Q: The target is the 16S rRNA (guanine(966)-N(2))-methyltransferase RsmD of Mycoplasma phocimorsus.

Target sequence: MIKIISGELRHRKLISHINKKIRPTQHRIREAIFNYLRFNENKKRFLDLFAGTGAMGIEAVSNGYEFVDFVEKGIDICNVIKQNIDLLKLKNVNLFCKDFLDYLYLTTETYSVIFIDPPYDDISAYNKSLNIIKNRSILEPEGIVIVETRRKKDINLDGYEILSEKNYGLTTIFYLTKSFNEI

Starting minibinder: QEYSLRELNEFFYIATGFDISEASPEQFAEFESLAGIHRDILENGNDDAAARDLREKLIAFKTRFRASQQ

In silico complex, binder last:
């Protein structure tokens, strides 16, 4: 069972009809991320780029992000996100049932926080998303990209500054911002 | 390979927040050209300069489209 941990929707339960095994650290990681973000005053727009059940993006809504966009390729998973949006009567949210590459190349939005958690073995998704975000100015100045990975050695962080790196067992959470060393 | 109308509508929604049926024939043709650039980037590998250029064109398109809807 997935529950909202903090903010206005604290303790609300999410619909989850996915037969995927829930990882023991998912709750802990979501809690840690929003604890880190607690003092971030720039709560304009949050991107949940590989949304899954939408728990991360919905947590952002609960924590006062003005706009939250969800990207998820799987149609069945997108239907679960839609049900949760309706159940919780979420406002200022958009759901894009599309591949992350299509979204990143076509979006006209700019984000204060971007969360990246593709399937852990999809190294291409990590590296392509980070590269496109950097090169298309999708991240606001001083915005934060958060990467959840079990393959930290394979993640290309060129052009980003590491604000924080936290480890939870085999999982690493990177908190990144765009480097100013671009000429 | 051309995008279907369904695909174009999805892309239009991503770029503008509107349904493509709200576009004039001229706006539709302009957007279809931008979608072609998106296709070229995907098929020929990620070209950082082309991707930045596409974003600027999409932002400009969105601005003109929203003005036409007032």

A: All structures and outcomes here come from computation, with nothing measured in an assay.

Q: If you tried p.Phe11Trp + p.Tyr13Asp + p.Ala15Arg + p.Asp48Glu in the binder, what would you anticipate?

A: A large decline in predicted binding, so the start remains the incumbent. In its first helix, Phe11 rests against target Lys98, Asp102 and Leu106, Tyr13 against target Phe96, and Ala15's backbone hydrogen-bonds to target Thr108. Asp48, in the third helix, bonds to target Asn131 and Asn135. The mutant cannot be placed reliably; crowding or a lost aromatic contact could be responsible.

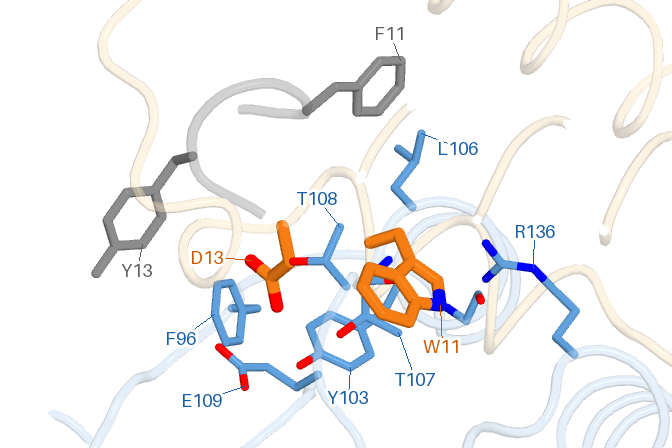
The p.Tyr13Asp and p.Phe11Trp edits overlaid on the earlier pose near target Phe96 and Leu106, with old side chains gray, new ones orange and target residues blue. Here and below, any dashes link polar atoms that lie close in one sampled model; the text goes by what most predictions agree on, which may be fewer bonds.

Q: Does p.Arg55Asp bind less well than the incumbent?

A: Yes, far less well by prediction, and it is dropped. From the third helix, Arg55 hydrogen-bonds to target Thr110 and the backbone of target Thr107, Glu109 and Arg136. The mutant's position is uncertain, but a short acid could neither reach as far nor donate hydrogen bonds to backbone carbonyls.

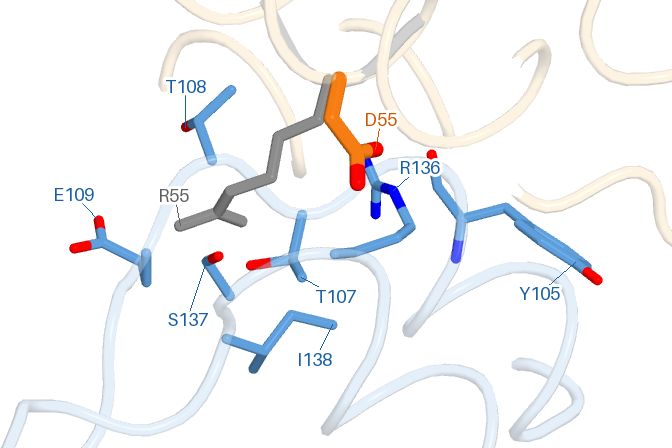
The p.Arg55Asp edit overlaid on the earlier pose near target Thr107, Glu109 and Arg136.

Q: With p.Leu42Glu + p.Leu54Ala, would the complex be more or less stable?

A: Much less stable in the model, so neither is kept. Leu42, in the binder's second helix, covers target Leu101 and Tyr105, while Leu54 only grazes the target. No dependable arrangement emerges. Charge may suit that greasy patch poorly, or shrinking Leu54 may loosen the binder itself.

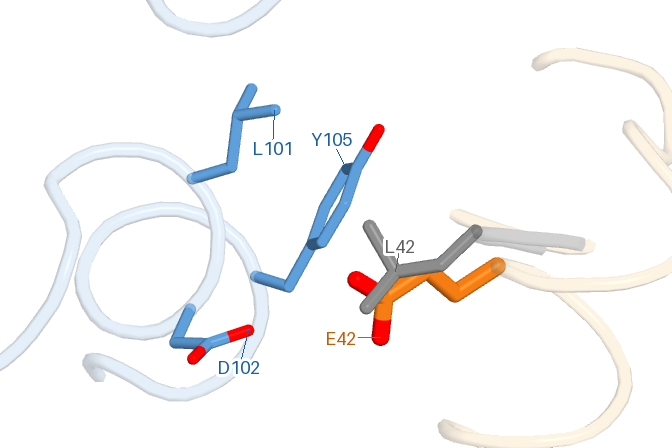
The p.Leu42Glu edit beside target Leu101, Asp102 and Tyr105.

Q: Is binding preserved with p.Asn46Ile + p.Asp48Ser?

A: No, predicted binding is reduced, and the incumbent stays. The binder's loop residue Asn46 hydrogen-bonds to target Tyr105, and Asp48 to the target's asparagines. The new contacts are uncertain, but isoleucine's side chain cannot hydrogen-bond, and serine may fall short.

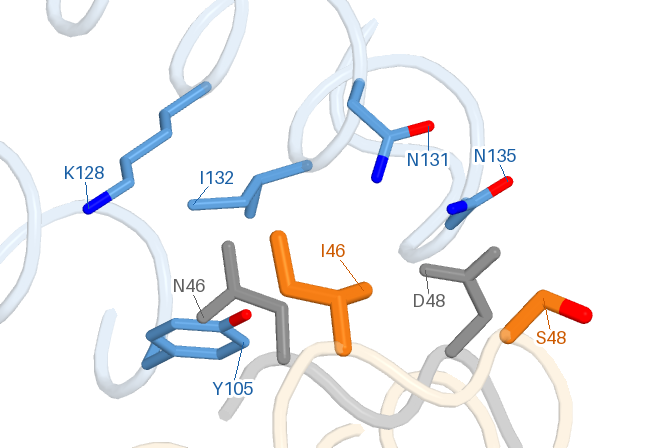
The p.Asp48Ser and p.Asn46Ile edits near target Tyr105, Asn131 and Asn135.

Q: What would you expect from p.Phe11Val + p.Ile14Ser + p.His38Leu + p.Ala51Ser?

A: A steep predicted decline, so all are discarded. Binder Ile14 nestles among target Phe96, Tyr103 and Leu106, His38 hydrogen-bonds to target Asp102, and Ala51 sits against target Tyr105 and Arg136. The mutant finds no clear seat. Smaller residues at binder positions 11 and 14 plausibly strip away hydrophobic contact, though no edit is isolated.

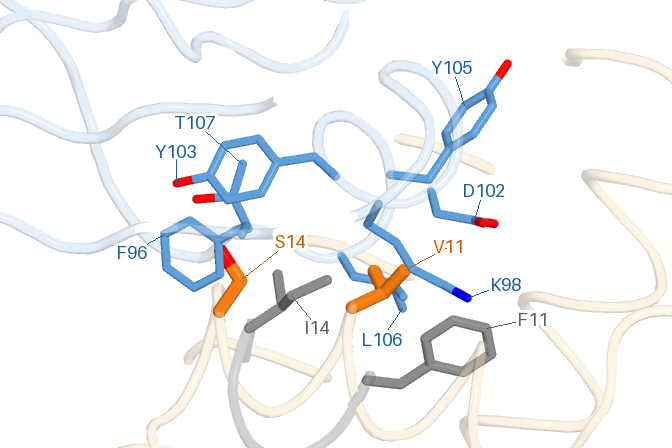
The p.Ile14Ser and p.Phe11Val edits overlaid on the earlier pose near target Phe96, Tyr103 and Leu106.

Q: Does p.Phe11Tyr + p.Ala15Val bind less well than the incumbent?

A: No, it is predicted to bind better and becomes the incumbent. Binder Tyr11 still lies against target Lys98 and Leu106, and adds a hydrogen bond to target Asp102. Val15 gives up the backbone bond to target Thr108 but touches target Leu106. Meanwhile, binder His38 switches to target Asp102's backbone, and Arg55 gains a bond to target Ser137's backbone. A hydroxyl beside an acid makes chemical sense, but either edit could drive the gain.

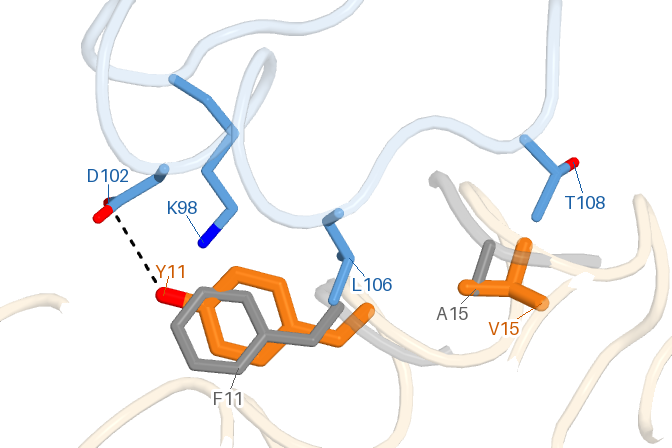
The p.Phe11Tyr and p.Ala15Val edits near target Lys98, Asp102, Leu106 and Thr108.

Q: Would p.Val15Ala + p.Leu42Gly + p.Asp48Glu + p.Leu54Phe make the complex more or less stable?

A: Far less stable, as computed, with no trustworthy placement; none carries forward. Glycine removes the binder side chain covering target Leu101 and Tyr105 and may weaken its helix. The longer Glu48 might also fit poorly beside target Asn135, and Phe54 might crowd its neighbors.

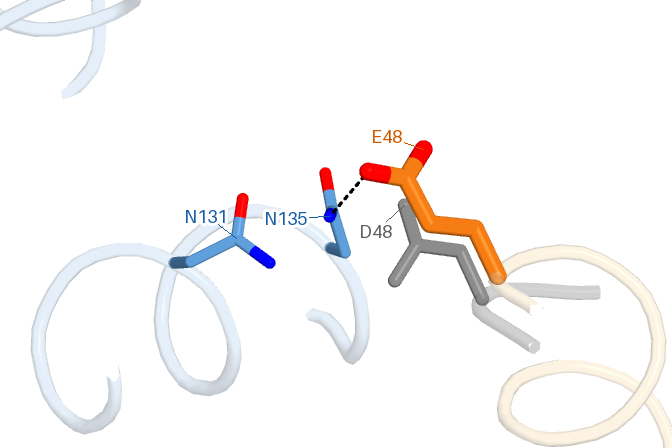
The p.Asp48Glu edit beside target Asn131 and Asn135.

Q: Does binding survive p.Ile14Phe + p.Leu54Phe + p.Arg55Gln + p.Leu58Tyr?

A: No, the prediction falls sharply, and the incumbent holds. Binder Ile14 and Leu58 both meet target Leu106, where larger rings may not fit, and glutamine probably cannot reproduce Arg55's hydrogen bonds. The mutant's geometry is too uncertain to distinguish these explanations.

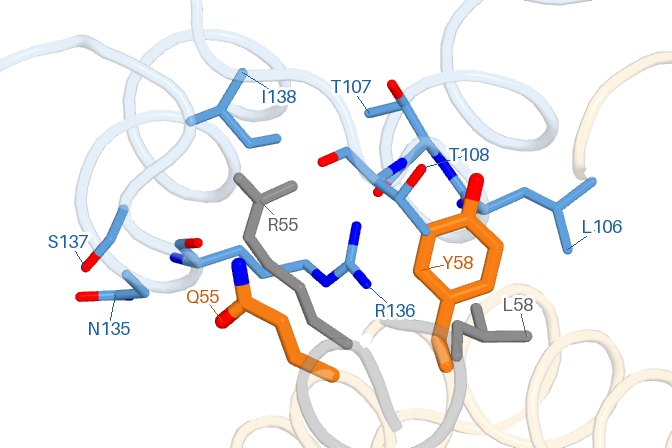
The p.Arg55Gln and p.Leu58Tyr edits overlaid on the earlier pose near target Leu106, Thr107 and Arg136.

Q: What outcome would you anticipate for p.His38Arg + p.Arg55His?

A: A large predicted decline, so the swap is rejected. Binder His38 fits against target Tyr105 and Leu106, while Arg55 reaches the target loops around Thr107 and Ser137. No convincing complex appears. Histidine likely lacks the reach at position 55, and arginine may be too long at 38.

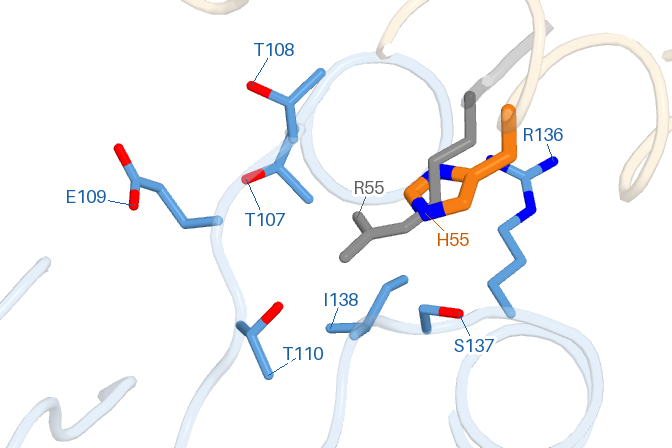
The p.Arg55His edit near target Thr107, Glu109, Arg136 and Ser137.

Q: Is p.Glu10Leu + p.Tyr11Glu + p.Ala51Pro + p.Leu58His a weaker binder than the incumbent?

A: Yes, weaker by prediction, and it is set aside. Binder Leu10 loses Glu10's salt bridge to target Lys98. Glu11 supplies one instead, but brings negative charge close to target Asp102. Pro51 loses Ala51's contact with target Tyr105 and its backbone bond to target Arg136, while His58 adds a bond to target Tyr105's backbone. The losses apparently outweigh the gains.

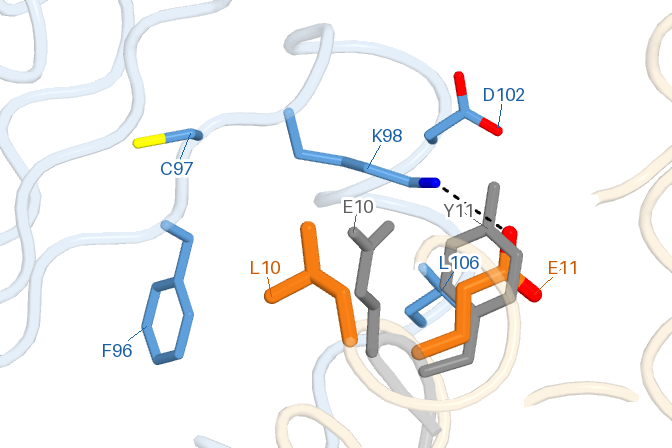
The p.Tyr11Glu and p.Glu10Leu edits near target Lys98, Asp102 and Leu106.

Q: If p.Arg55Gln went in alone, would the complex be more or less stable?

A: Much less stable in the prediction, so Arg55 stays. Binder Gln55 still touches target Arg136 and bonds to target Ser137's backbone, but the bonds to target Thr107, Glu109, Thr110 and Arg136 vanish. Arginine's length and spread of donors seem to matter more than any repulsion from target Arg136.

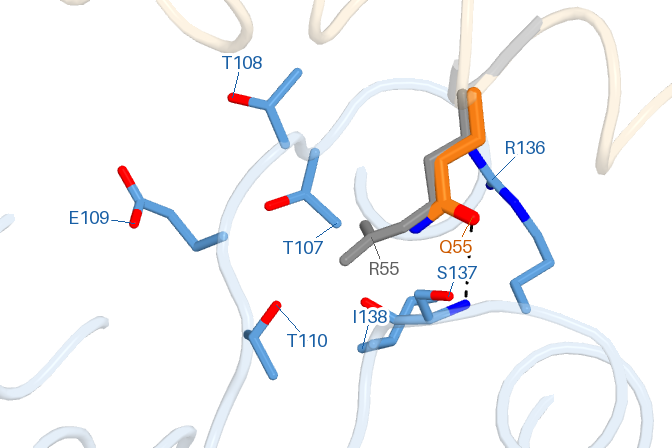
The p.Arg55Gln edit near target Thr107, Glu109, Thr110, Arg136 and Ser137.

Q: Is binding preserved with p.His38Met + p.Ala51Glu?

A: No, modelled binding drops heavily, and neither is adopted. Methionine lacks the polar ring with which binder His38 bonds to target Asp102. Glutamate might seem a good partner for target Arg136, but binder Ala51 sits close against that residue and target Tyr105, perhaps leaving no room. The mutant's placement is too doubtful to tell.

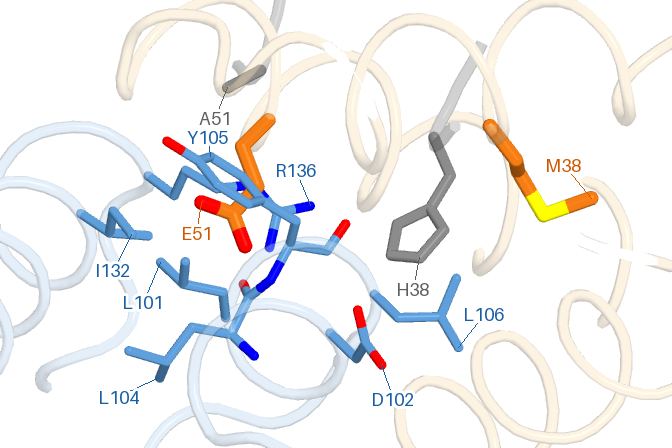
The p.Ala51Glu and p.His38Met edits overlaid on the earlier pose near target Asp102, Tyr105 and Arg136.

Q: What would you anticipate from p.Ile14Trp + p.His38Phe + p.Ala51Asp + p.Arg55Glu?

A: A severe predicted decline, leaving the incumbent unchanged. No credible fit is found. The rings add bulk around target Leu106, and the acids, though near target Arg136, replace the binder's snug Ala51 and its hydrogen-bond donor Arg55. Losing the latter could be enough, judging by the single edits there.

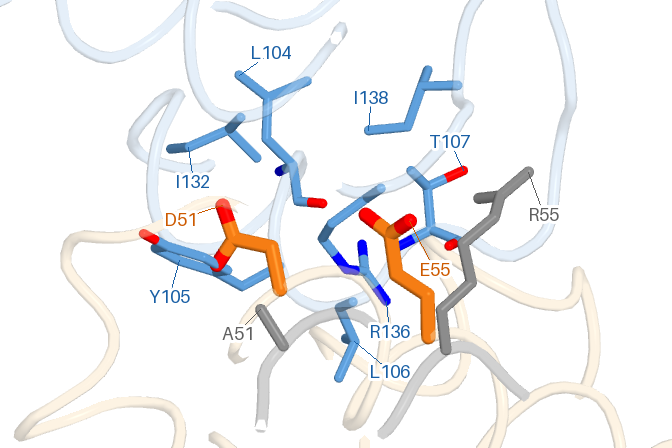
The p.Arg55Glu and p.Ala51Asp edits overlaid on the earlier pose near target Tyr105, Thr107 and Arg136.

Q: Does p.Glu10Asp bind less well than the incumbent?

A: No, about as well by prediction, so the incumbent remains. The binder's shorter acid keeps both the contact and the salt bridge with target Lys98, suggesting that either length serves.

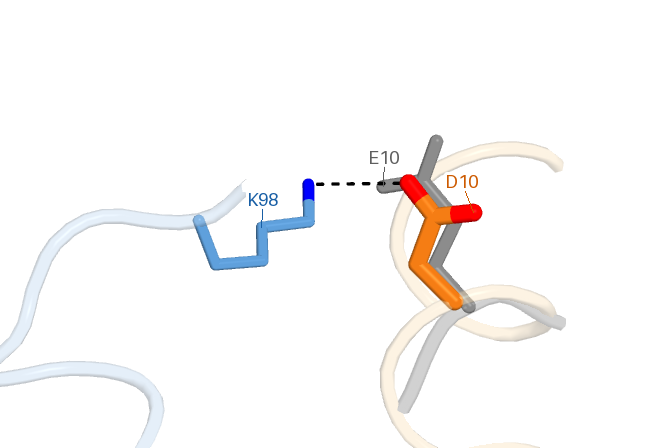
The p.Glu10Asp edit beside target Lys98.

Q: Would p.Tyr13Asn + p.Leu54Val leave the complex more or less stable?

A: Less stable in the model, and both are dropped. Binder Asn13 only brushes target Phe96, where tyrosine lay against it, and Val54 loses an already faint contact. Binder Tyr11 also slips from target Lys98, and Ile14 from target Tyr103. Despite new hydrogen bonds elsewhere, a looser first helix may explain the decline.

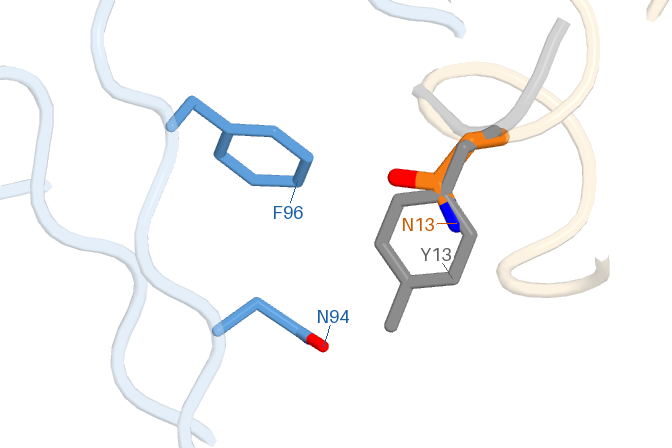
The p.Tyr13Asn edit near target Asn94 and Phe96.

Q: Is binding preserved with p.Glu10Asp + p.Tyr13Arg + p.Val15Ala + p.Leu42Ile?

A: Preserved and improved, by prediction, making this the incumbent. Binder Asp10 keeps the salt bridge to target Lys98, and Arg13 lies against target Phe96, as a long, flat-ended side chain can. Ala15 recovers its backbone bond to target Thr108, while Ile42 retains target Tyr105 but lets go of Leu101 and Asp102. Binder Ile14 also regains target Thr107. The position 10 edit made little difference alone, and the others cannot be separated.

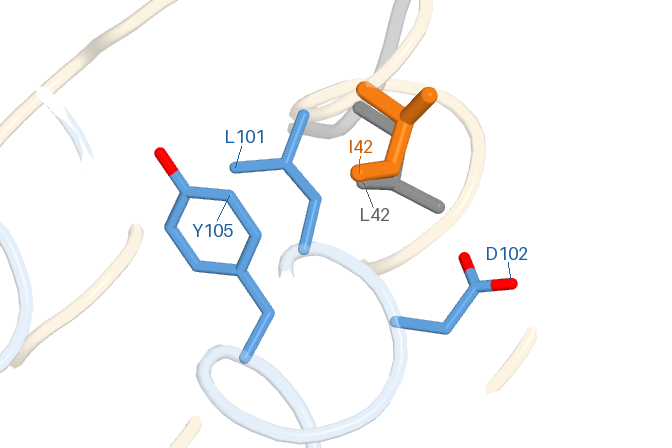
The p.Leu42Ile edit beside target Leu101, Asp102 and Tyr105.

Q: If you tried p.Glu22Gln, what would you expect?

A: A predicted improvement, and it becomes the incumbent. The edit removes a negative charge from a binder loop, but neither residue makes lasting contact with the target, so the contacts do not explain the gain.

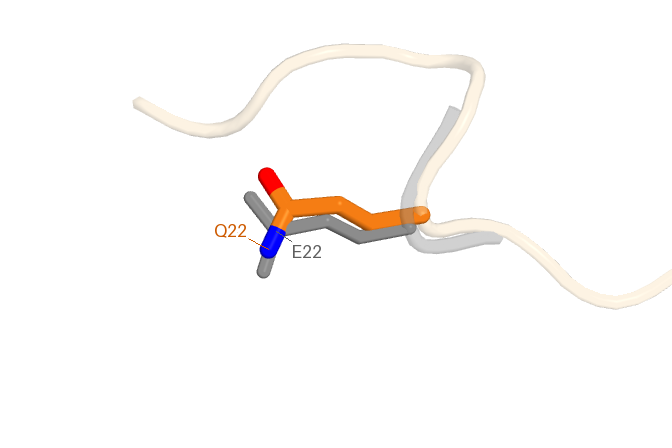
The p.Glu22Gln edit, with no target residue close enough to be drawn.

Q: Does p.Asp10Trp + p.Ile41Val bind less well than the incumbent?

A: Yes, far less well as modelled, so neither is kept. Binder Trp10 spreads over target Phe96, Cys97 and Lys98 but forfeits the salt bridge. Neighboring Arg13 loses target Phe96 and a bond to target Leu95's backbone, perhaps displaced by the large ring. Binder Val41, in the second helix, still touches target Tyr105, though its smaller size may contribute.

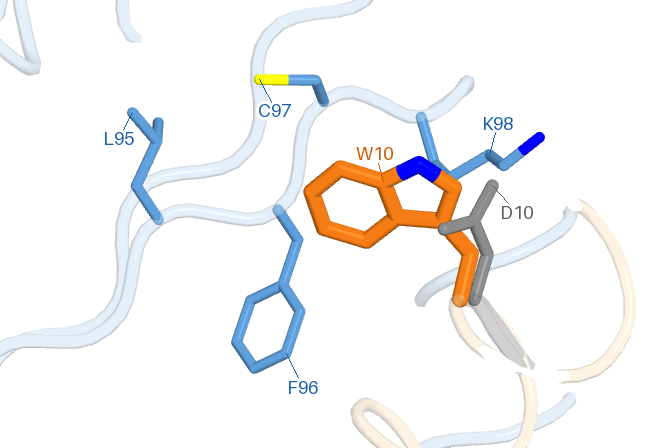
The p.Asp10Trp edit near target Leu95, Phe96, Cys97 and Lys98.

Q: Which design is best overall?

A: The one carrying p.Glu10Asp + p.Phe11Tyr + p.Tyr13Arg + p.Glu22Gln + p.Leu42Ile, predicted to bind far better than the start, with a confidently modelled interface.

Its sequence: QEYSLRELNDYFRIATGFDISQASPEQFAEFESLAGIHRDIIENGNDDAAARDLREKLIAFKTRFRASQQ

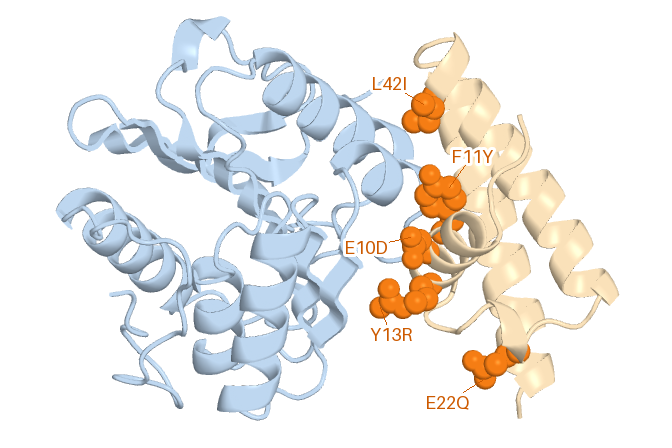
The final complex, with the target pale blue, the binder pale orange and side chains that differ from the start as orange spheres.

Q: What does this target want from a binder?

A: The predictions most clearly favor arginine at binder position 55, hydrogen-bonding to the target's loop backbone. Around target Phe96, Tyr105 and Leu106, they favor Tyr11 and moderately sized hydrophobic residues at binder positions 14, 41, 42 and 58, with small residues at 15 and 51 and a long or aromatic one at 13.

On the polar side, they favor an acid at binder position 10 for target Lys98, His38 for target Asp102, Asn46 for target Tyr105, and Asp48 for target Asn131 and Asn135. The binder's Lys62 bridges to target Glu109 but is untested, and Gln22 is favored without a visible reason.

The predictions argue against replacing Arg55. Mutants with large rings at binder positions 10 or 14, acids at 42 or 51, or glycine at 42 also fare poorly, though those warnings rest on combined edits.